The surface covered by this binder combined a helix rich in alanine and glycine, the largely hydrophobic strands beside it, and residues near both ends of the target chain. The target was the F subunit of the vacuolar H+-transporting two-sector ATPase from Methanoplanus, and the binder was a helical miniprotein of 93 residues.

Target sequence: MKTAVIGGREVAAGFALAGVSCTKVCTEIWEAKSALKEFAHRNDIGVILIENNYAEDMQKEIESLMQVRDSYPLIIAIPSYADKKW

Starting binder sequence: GLKEIIKELRSFVKAIKKSDDIKKIKALKKELQAYVDKFLAALDDPEFVAEIFDGDDDDVVDFLKGALRNLMLYVDILASPNGKKFREVIDDD

Computed backbone of the complex, before any changes:
């Protein structure tokens, strides 16, 4: 199954460099919500990665999908690079 | 050029995705991190940048740096303890 990513321009580009083929570049929250619906209905996507700043504004949508789904797709919020610590 | 660098980056990611051995995954992540760090440092060299971008735009360089850092974020997810569940679900793209 494939990986999808929903996020800003740099997140989408970085994941595309890594070979992630299902990418949605978002500038507004409605774009992220639309992409989530689209990707969640595809049967060839097993993981949806959502940049945290979008995921925070669509928690109800994410939770609703996880409650009614059979564990797939996995929906994972990812930190923005600015939030990453080492 | 840039195309060869992208192929190399993707080769590392594919090897990580296919591995079942956490020791091998951690070693591959280290090698990839070293490669990305060298590329990031090279992007601070105007001669290198001019070579790969043909007369260059600072915005393009900053964008690529951001993209490279996010590539490592994806690799961190793949290599994490929770990444086993993730690697078990995904195929090669």
């Amino acid at each position: 199954m494939k990986t999808a990513v929903i996020g800003g321009r740099e997140v989408a580009a970085g994941f595309a460099l890594a070979g992630v083929s299902c990418t949605k570049v978002c500038t507004e929250i409605w774009e992220a919500k639309s992409a989530l619906k689209e990707f969640a209905h595809r049967n060839d996507i097993g993981v949806i990665l959502i940049e945290n700043n979008y995921a925070e504004d669509m928690q109800k949508e994410i939770e609703s999908l996880m409650q009614v789904r059979d564990s797939y797709p996995l929906i994972i919020a990812i930190p923005s690079y600015a939030d990453k610590k080492w | 050029g840039l195309k060869e660098i992208i192929k190399e980056l993707r080769s590392f990611v594919k090897a990580i995705k296919k591995s079942d051995d956490i020791k091998k995954i951690k070693a591959l992540k280290k090698e990839l991190q070293a490669y990305v760090d060298k590329f990031l440092a090279a992007l601070d060299d105007p001669e290198f940048v001019a070579e790969i971008f043909d007369g260059d735009d600072d915005d393009v360089v900053d964008f690529l740096k951001g993209a490279l850092r996010n590539l490592m974020l994806y690799v961190d997810i793949l290599a994490s303890p929770n990444g086993k569940k993730f690697r078990e679900v995904i195929d090669d793209d």

All structures and binding outcomes described here came from computational prediction, and none was measured. The binder laid its first and fourth helices against the target's helix, while its fifth helix and tail reached the strands and the N-terminus. Each variant carried two binder mutations and was compared with the parent sequence, the best design up to that point.

The first variant was Val13Leu/Ile90Met. Val13, in the first helix, rested on the target's Ala18, and Ile90, in the tail, grazed target Met1, Thr3 and Val47. When these mutations were introduced, predicted binding was greatly weakened. No reliable complex emerged. Leucine may have been too long for the space beside Ala18, although the methionine could also have been responsible.

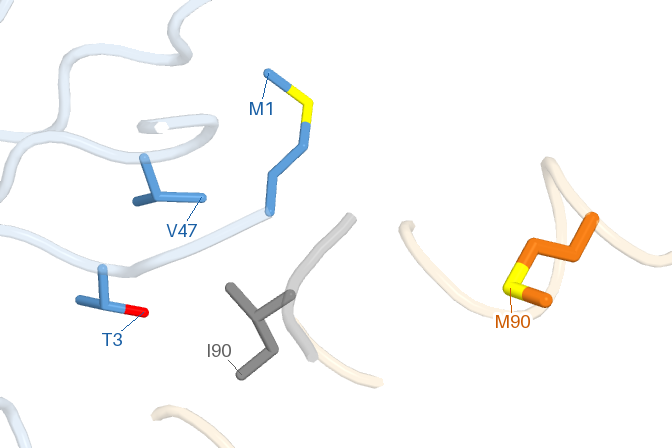
Ile90Met near target Met1, Thr3 and Val47, with the variant overlaid on the earlier pose (old side chain gray, new one orange, target residues blue). Each close-up shows one of several predicted models, with close polar atoms joined by dashes; the text goes by what most predictions agree on, which may be fewer bonds.

Phe63Tyr/Ile90Tyr changed the same tail position along with a fourth-helix ring that lay across target Arg9, Glu10 and Ala13. With these tyrosines, the model gave much looser binding and no dependable pose. Both failed variants had enlarged Ile90, suggesting limited room there, but neither tested it alone.

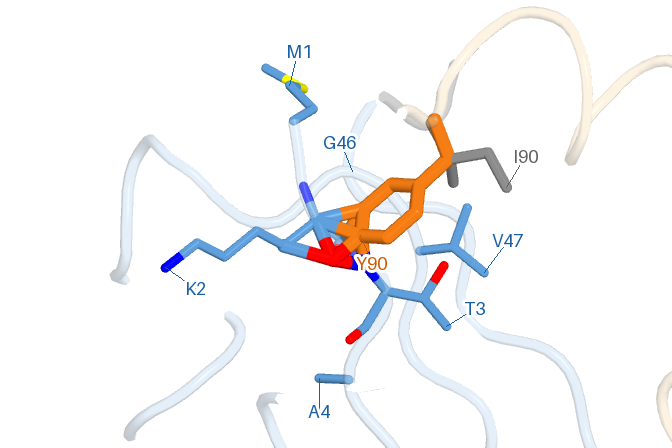
Ile90Tyr beside target Met1, Thr3, Gly46 and Val47.

In Tyr74Ser/Asp93Glu, the fourth helix gave up a tyrosine that touched target Phe15, Ala18, Val20 and Leu49, while the altered terminal aspartate had only brushed target Lys2. For predicted binding, the pair was harmful. Ser74 reached only Phe15, and Glu93 scarcely met the target's Met1. Removing the ring probably left a hydrophobic hollow unfilled.

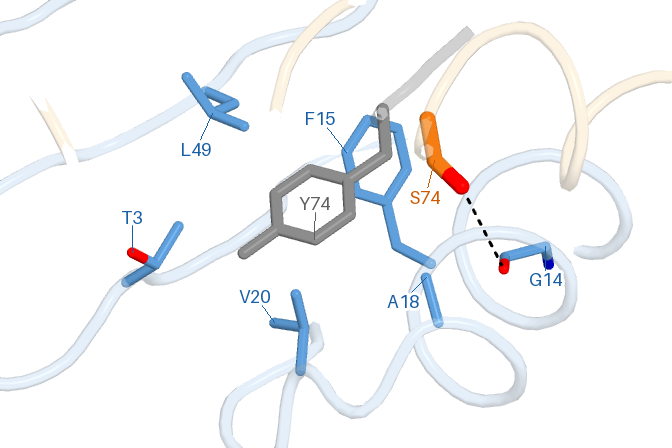
Tyr74Ser among target Phe15, Ala18, Val20 and Leu49.

Arg69Phe/Asn70His altered neighbors in the fourth helix. Arg69 had leaned on target Tyr81, and Asn70 on target Glu10, Val11 and Phe15. When both were replaced, computed binding was weakened. Phe69 spread over the target's Pro79, Tyr81, Lys84 and Trp86, and His70 hydrogen-bonded to the Pro79 backbone. However, binder Tyr74 lost target Leu49 and binder Ile77 lost target Ile78, so the new rings may have gained their contacts by unseating the rest of the helix.

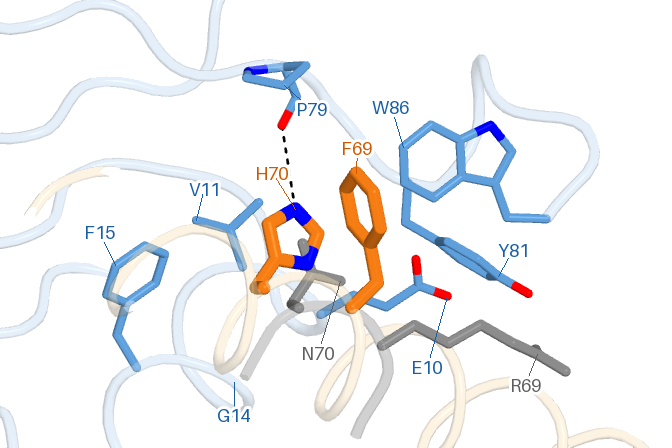
Arg69Phe/Asn70His with target Glu10, Val11, Phe15, Pro79, Tyr81 and Trp86.

Lys17Arg/Ile77Leu combined a first-helix position that had no steady contact with a fourth-helix residue that touched target Ile78. Here the prediction was tighter binding, and the variant became the parent sequence. Arg17 still made no lasting contact, but Leu77 now met target Leu49, and binder Leu73 gained target Tyr81. Leucine branches farther from the backbone than isoleucine, which may have suited both the helix and the strand opposite.

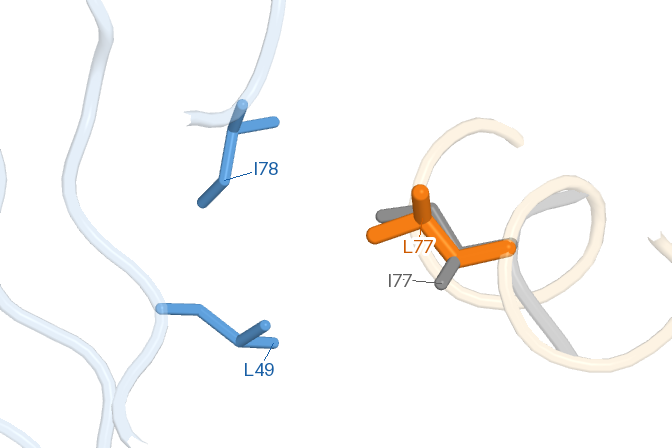
Ile77Leu with target Leu49 and Ile78.

Ala67Gln/Leu71Tyr enlarged two fourth-helix residues, which had sat against target Ala13 and against target Leu17 and Ala18, respectively. The combination was very harmful to modelled binding, leaving no credible pose. Small target residues let the helices approach closely here, so the larger side chains probably did not fit.

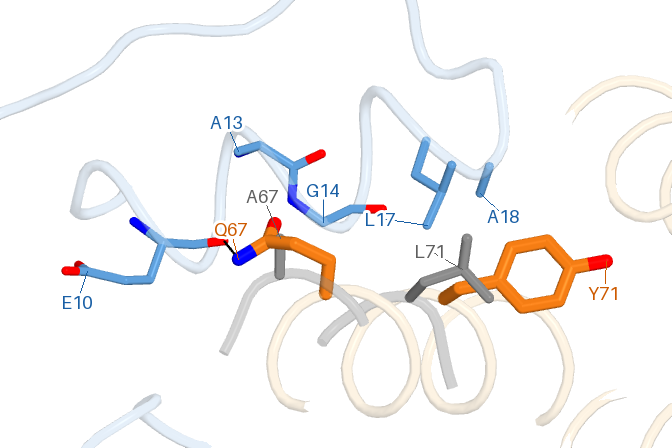
Ala67Gln/Leu71Tyr facing target Ala13, Gly14, Leu17 and Ala18.

Ile6Leu/Ala67Gln paired the same glutamine with a change to the first-helix isoleucine that touched target Leu17. When these entered the parent sequence, predicted binding was greatly weakened, and the binder again found no settled position. The shared glutamine was the likelier cause, though it was never tried alone.

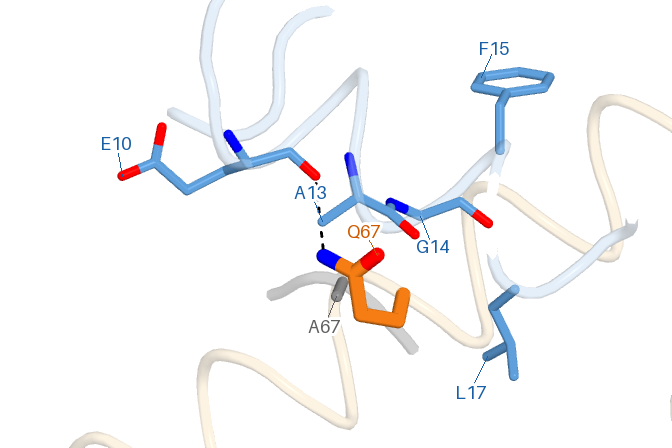
Ala67Gln near target Glu10, Ala13, Gly14 and Leu17.

Next came Arg10Gln/Leu64Ile. Arg10, in the first helix, hydrogen-bonded to the backbone of target Ala16 and Leu17, while Leu64, in the fourth, only skimmed Leu17. The model showed looser binding. Gln10 kept the bond to Leu17 but not to Ala16, and Ile64 made no steady contact. Arginine's reach and positive charge probably suited the carbonyl groups exposed at the end of the target's helix.

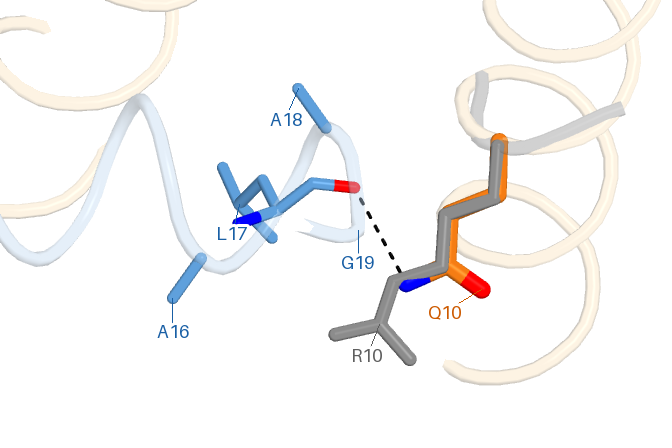
Arg10Gln beside target Ala16, Leu17, Ala18 and Gly19.

Leu73Phe/Tyr74Phe changed the binder's leucine against target Tyr81 and its tyrosine against target Phe15, Ala18, Val20 and Leu49. For computed binding, this was severely harmful, and no trustworthy complex formed. A ring at position 73 may have crowded the interface, or the hydroxyl of Tyr74 may have mattered; the pairing could not separate these explanations.

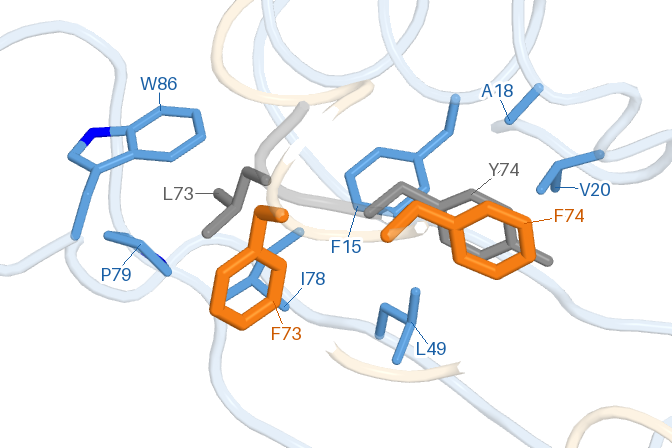
Leu73Phe/Tyr74Phe among target Phe15, Ala18, Val20, Leu49, Ile78 and Pro79.

In Leu68Lys/Asp92His, the fourth-helix leucine had no steady target contact, whereas the tail aspartate hydrogen-bonded to target Thr3 and Ser21. When the pair was introduced, predicted binding fell sharply, with no convincing pose. Histidine was probably a poor substitute for a compact carboxylate accepting bonds from hydroxyl groups, and the lysine may also have disturbed the binder's own packing.

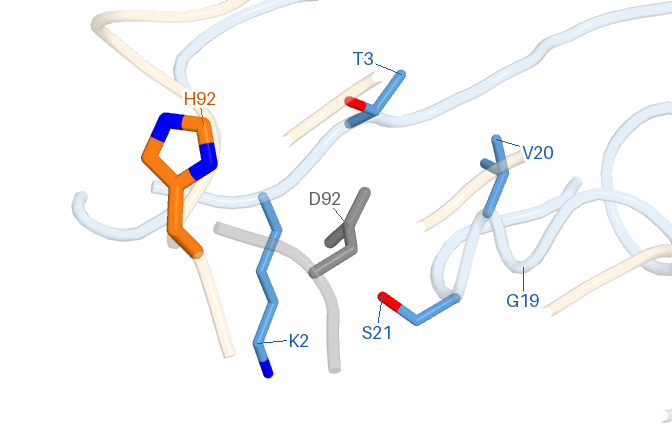
Asp92His near target Lys2, Thr3 and Ser21, with the variant overlaid on the earlier pose.

Phe63Leu/Asp76Gln replaced the ring over target Arg9, Glu10 and Ala13, and a fourth-helix aspartate that then had no steady partner. Looser binding was predicted. Leu63 touched the same residues and Gln76 remained free, but binder Asn70 lost target Glu10 and Phe15 while gaining a bond to the Tyr81 backbone. A flat ring may have covered this shallow patch better than leucine did.

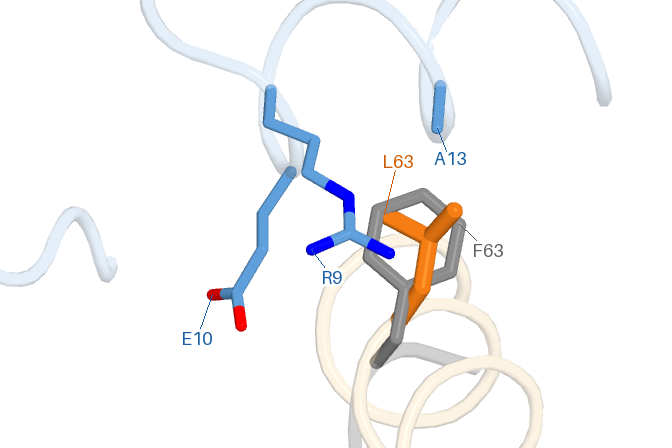
Phe63Leu against target Arg9, Glu10 and Ala13.

Leu73Val/Val89Ile shortened the residue against target Tyr81 and lengthened a fifth-helix residue that touched target Met1, Gly46, Val47 and Tyr72. For modelled binding, the pair was beneficial, and it was carried into the parent sequence. Val73 touched both Phe15 and Tyr81 of the target. Ile89 kept the backbone hydrogen bond to Met1 but traded packing on it for target Leu74, and binder Asn70 bonded to the Tyr81 backbone. Either mutation could have refined the hydrophobic fit.

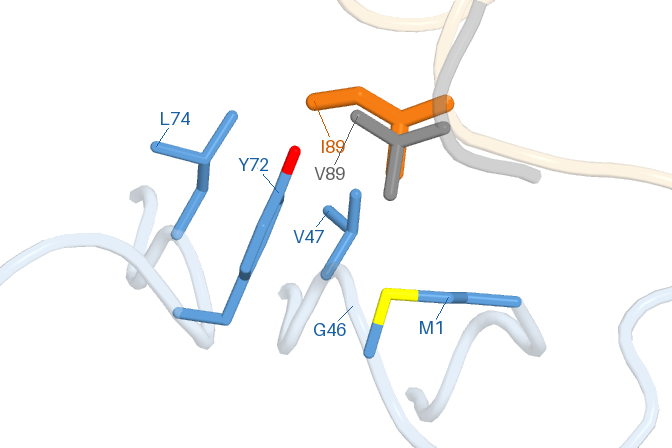
Val89Ile among target Met1, Gly46, Val47, Tyr72 and Leu74.

Asn70Leu/Phe86Gln removed that hydrogen-bonding asparagine and a fifth-helix ring then resting on target Ile76. When these changes were made, predicted binding was greatly weakened. Leu70 touched target Glu10, Val11, Tyr81 and Trp86 but could not form the bond, and Gln86 placed a polar amide against target Val47 and Ile76. Each site appeared to have received the wrong polarity.

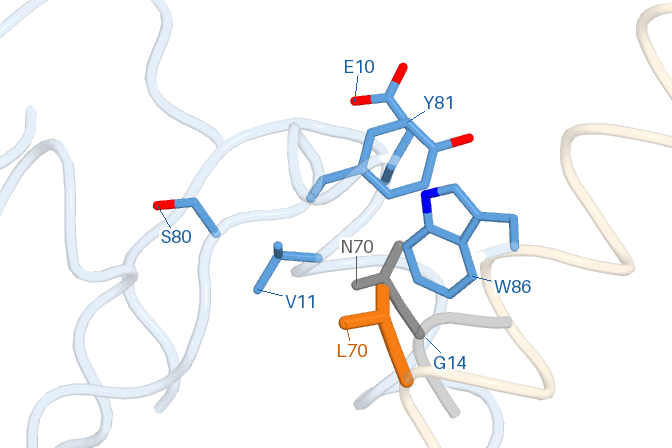
Asn70Leu with target Glu10, Val11, Tyr81 and Trp86.

Phe63Trp/Asp93Ile altered the ring over target Arg9, Glu10 and Ala13 together with the terminal residue, which lacked a steady contact. The model gave far looser binding. Trp63 lost Glu10, Ile93 found no partner, and binder Tyr74 and Leu77 both left target Leu49. The larger ring may have shifted the whole fourth helix.

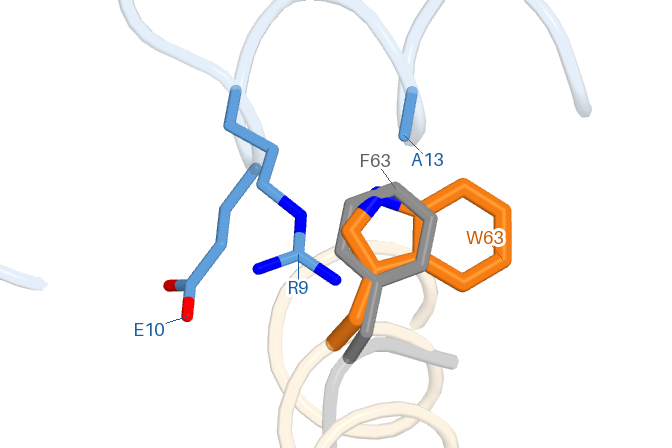
Phe63Trp against target Arg9, Glu10 and Ala13.

Val73Trp/Phe86Tyr enlarged the binder residues touching target Phe15 and Tyr81 and target Ile76, respectively. This was very harmful to computed binding. Trp73 reached target Phe15, Ile78 and Pro79, and Tyr86 added target Leu74, but binder Asn70 lost its bond to Tyr81 and binder Leu71 left target Gly14. As with phenylalanine earlier, bulk at position 73 may have wedged the helices apart.

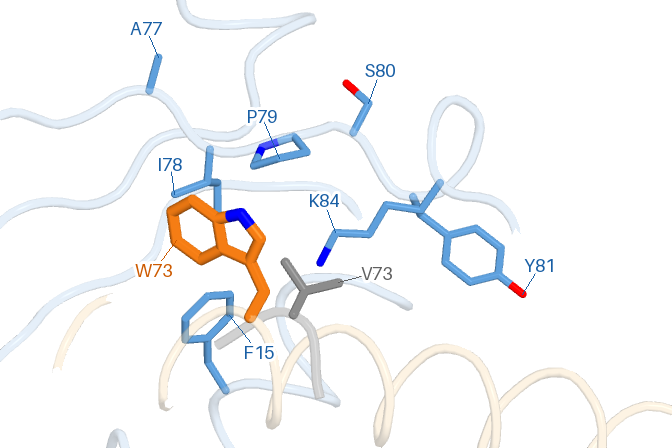
Val73Trp near target Phe15, Ile78, Pro79 and Tyr81.

Ala42Gly/Asn82Gln changed residues in the second and fifth helices, neither in steady contact with the target. When they were introduced, predicted binding was improved, and this variant became the parent sequence. Gly42 still had no partner and Gln82 only brushed target Ile76, so the contacts did not explain the gain.

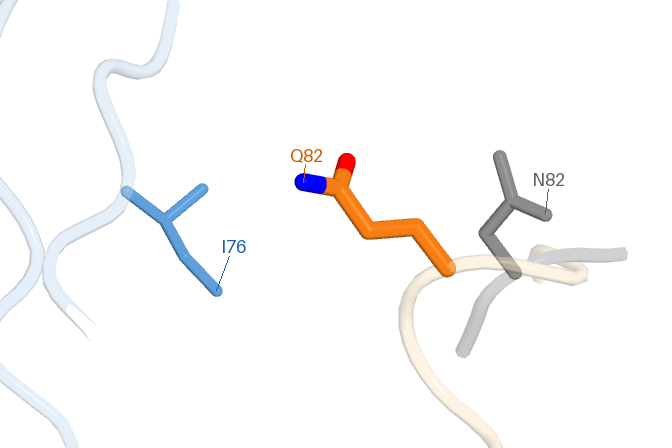
Asn82Gln near target Ile76.

Arg10Asn/Asp92Lys replaced the arginine bonded to the backbone of target Ala16 and Leu17, and the aspartate bonded to both backbone and side chain of target Thr3 and Ser21. Much looser binding was predicted. Asn10 barely reached Leu17, and Lys92 made no steady contact. Asparagine was probably too short, and lysine could not accept the hydrogen bonds that aspartate had.

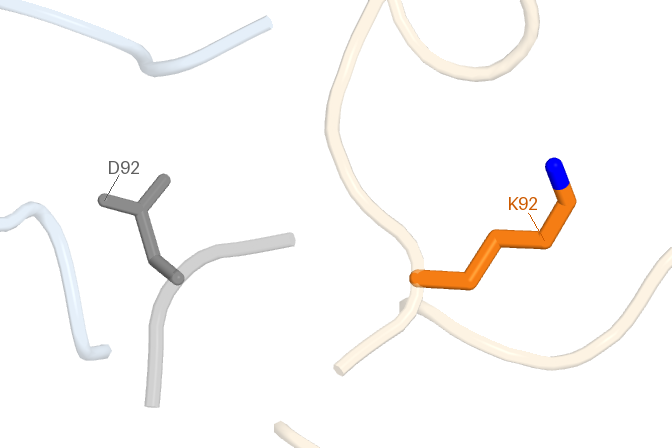
Asp92Lys with the old binder overlaid on the new pose and no target residue near enough to be drawn.

Arg10Tyr/Asn70Met changed the same arginine and the asparagine bonded to the target's Tyr81 backbone. For modelled binding, the pair was severely harmful. Tyr10 lay on target Ala18 and Gly19, and Met70 on target Glu10, Val11, Phe15 and Tyr81, but neither made a hydrogen bond. Binder Asp76 also lost a salt bridge that the parent sequence made with target Lys84. Added packing apparently could not replace these polar interactions.

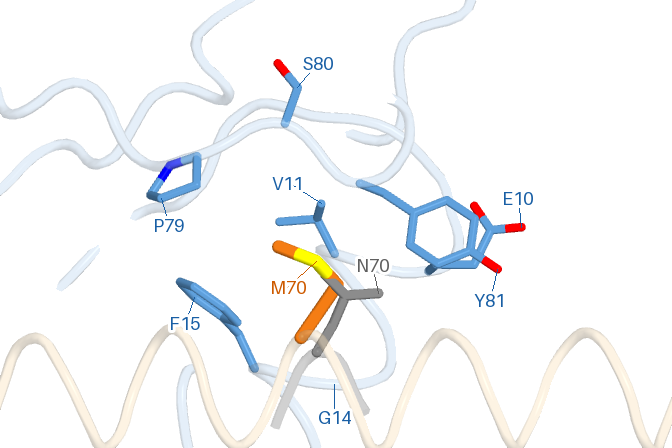
Asn70Met among target Glu10, Val11, Phe15 and Tyr81.

Glu51Asp/Leu71Ala shortened a third-helix residue with no steady contact and the leucine covering target Gly14, Leu17 and Ala18. When both were introduced, predicted binding was weakened. Asp51 remained unengaged, Ala71 touched only Gly14, and binder Val13 lost target Ala18. Taken with the earlier tyrosine, this suggested that position 71 needed a medium-sized hydrophobic side chain.

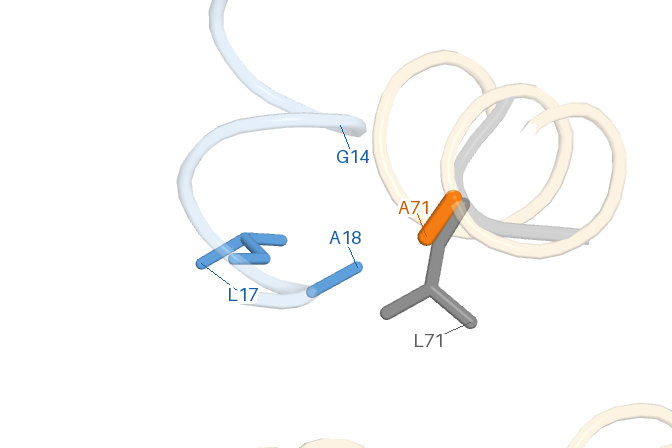
Leu71Ala facing target Gly14, Leu17 and Ala18.

The best design overall carried Lys17Arg/Ala42Gly/Leu73Val/Ile77Leu/Asn82Gln/Val89Ile. It was predicted to bind far better than the starting design, and its interface was modelled with confidence.

Final binder sequence: GLKEIIKELRSFVKAIRKSDDIKKIKALKKELQAYVDKFLAGLDDPEFVAEIFDGDDDDVVDFLKGALRNLMVYVDLLASPQGKKFREIIDDD

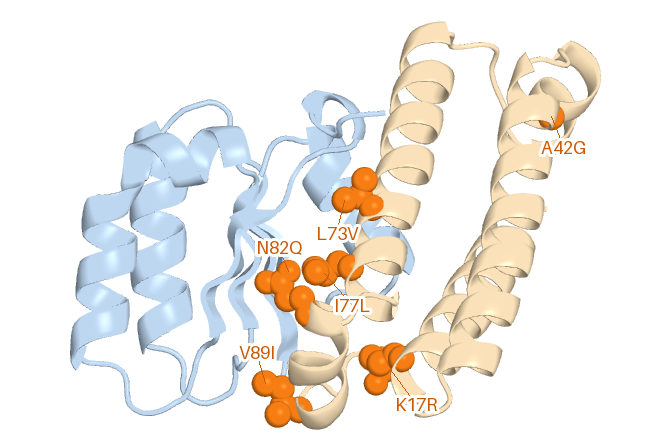
The final complex, with the target in pale blue, the binder in pale orange and side chains that differ from the start as orange spheres.

The predictions favored a closely fitted hydrophobic center, though paired mutations left each residue's share uncertain. On the binder's fourth helix, this meant phenylalanine at 63, a small residue at 67 opposite target Ala13, leucine at 71 over target Gly14, Leu17 and Ala18, and tyrosine at 74 across target Phe15, Val20 and Leu49. Compact aliphatic residues suited positions 73 and 77. Binder Ile6 and Val13 flanked this center, while Phe86, Ile89 and Ile90 covered the strand region around target Val47.

At the edges, the predictions favored specific polar partners: binder Arg10 for the end of the target's helix, Asn70 for the target's Tyr81 backbone, and Asp92 for target Thr3 and Ser21. They disfavored replacing those residues, adding bulk at positions 63, 67, 71, 73 or 90, and hollowing out positions 71 or 74, even when a variant gained contacts elsewhere.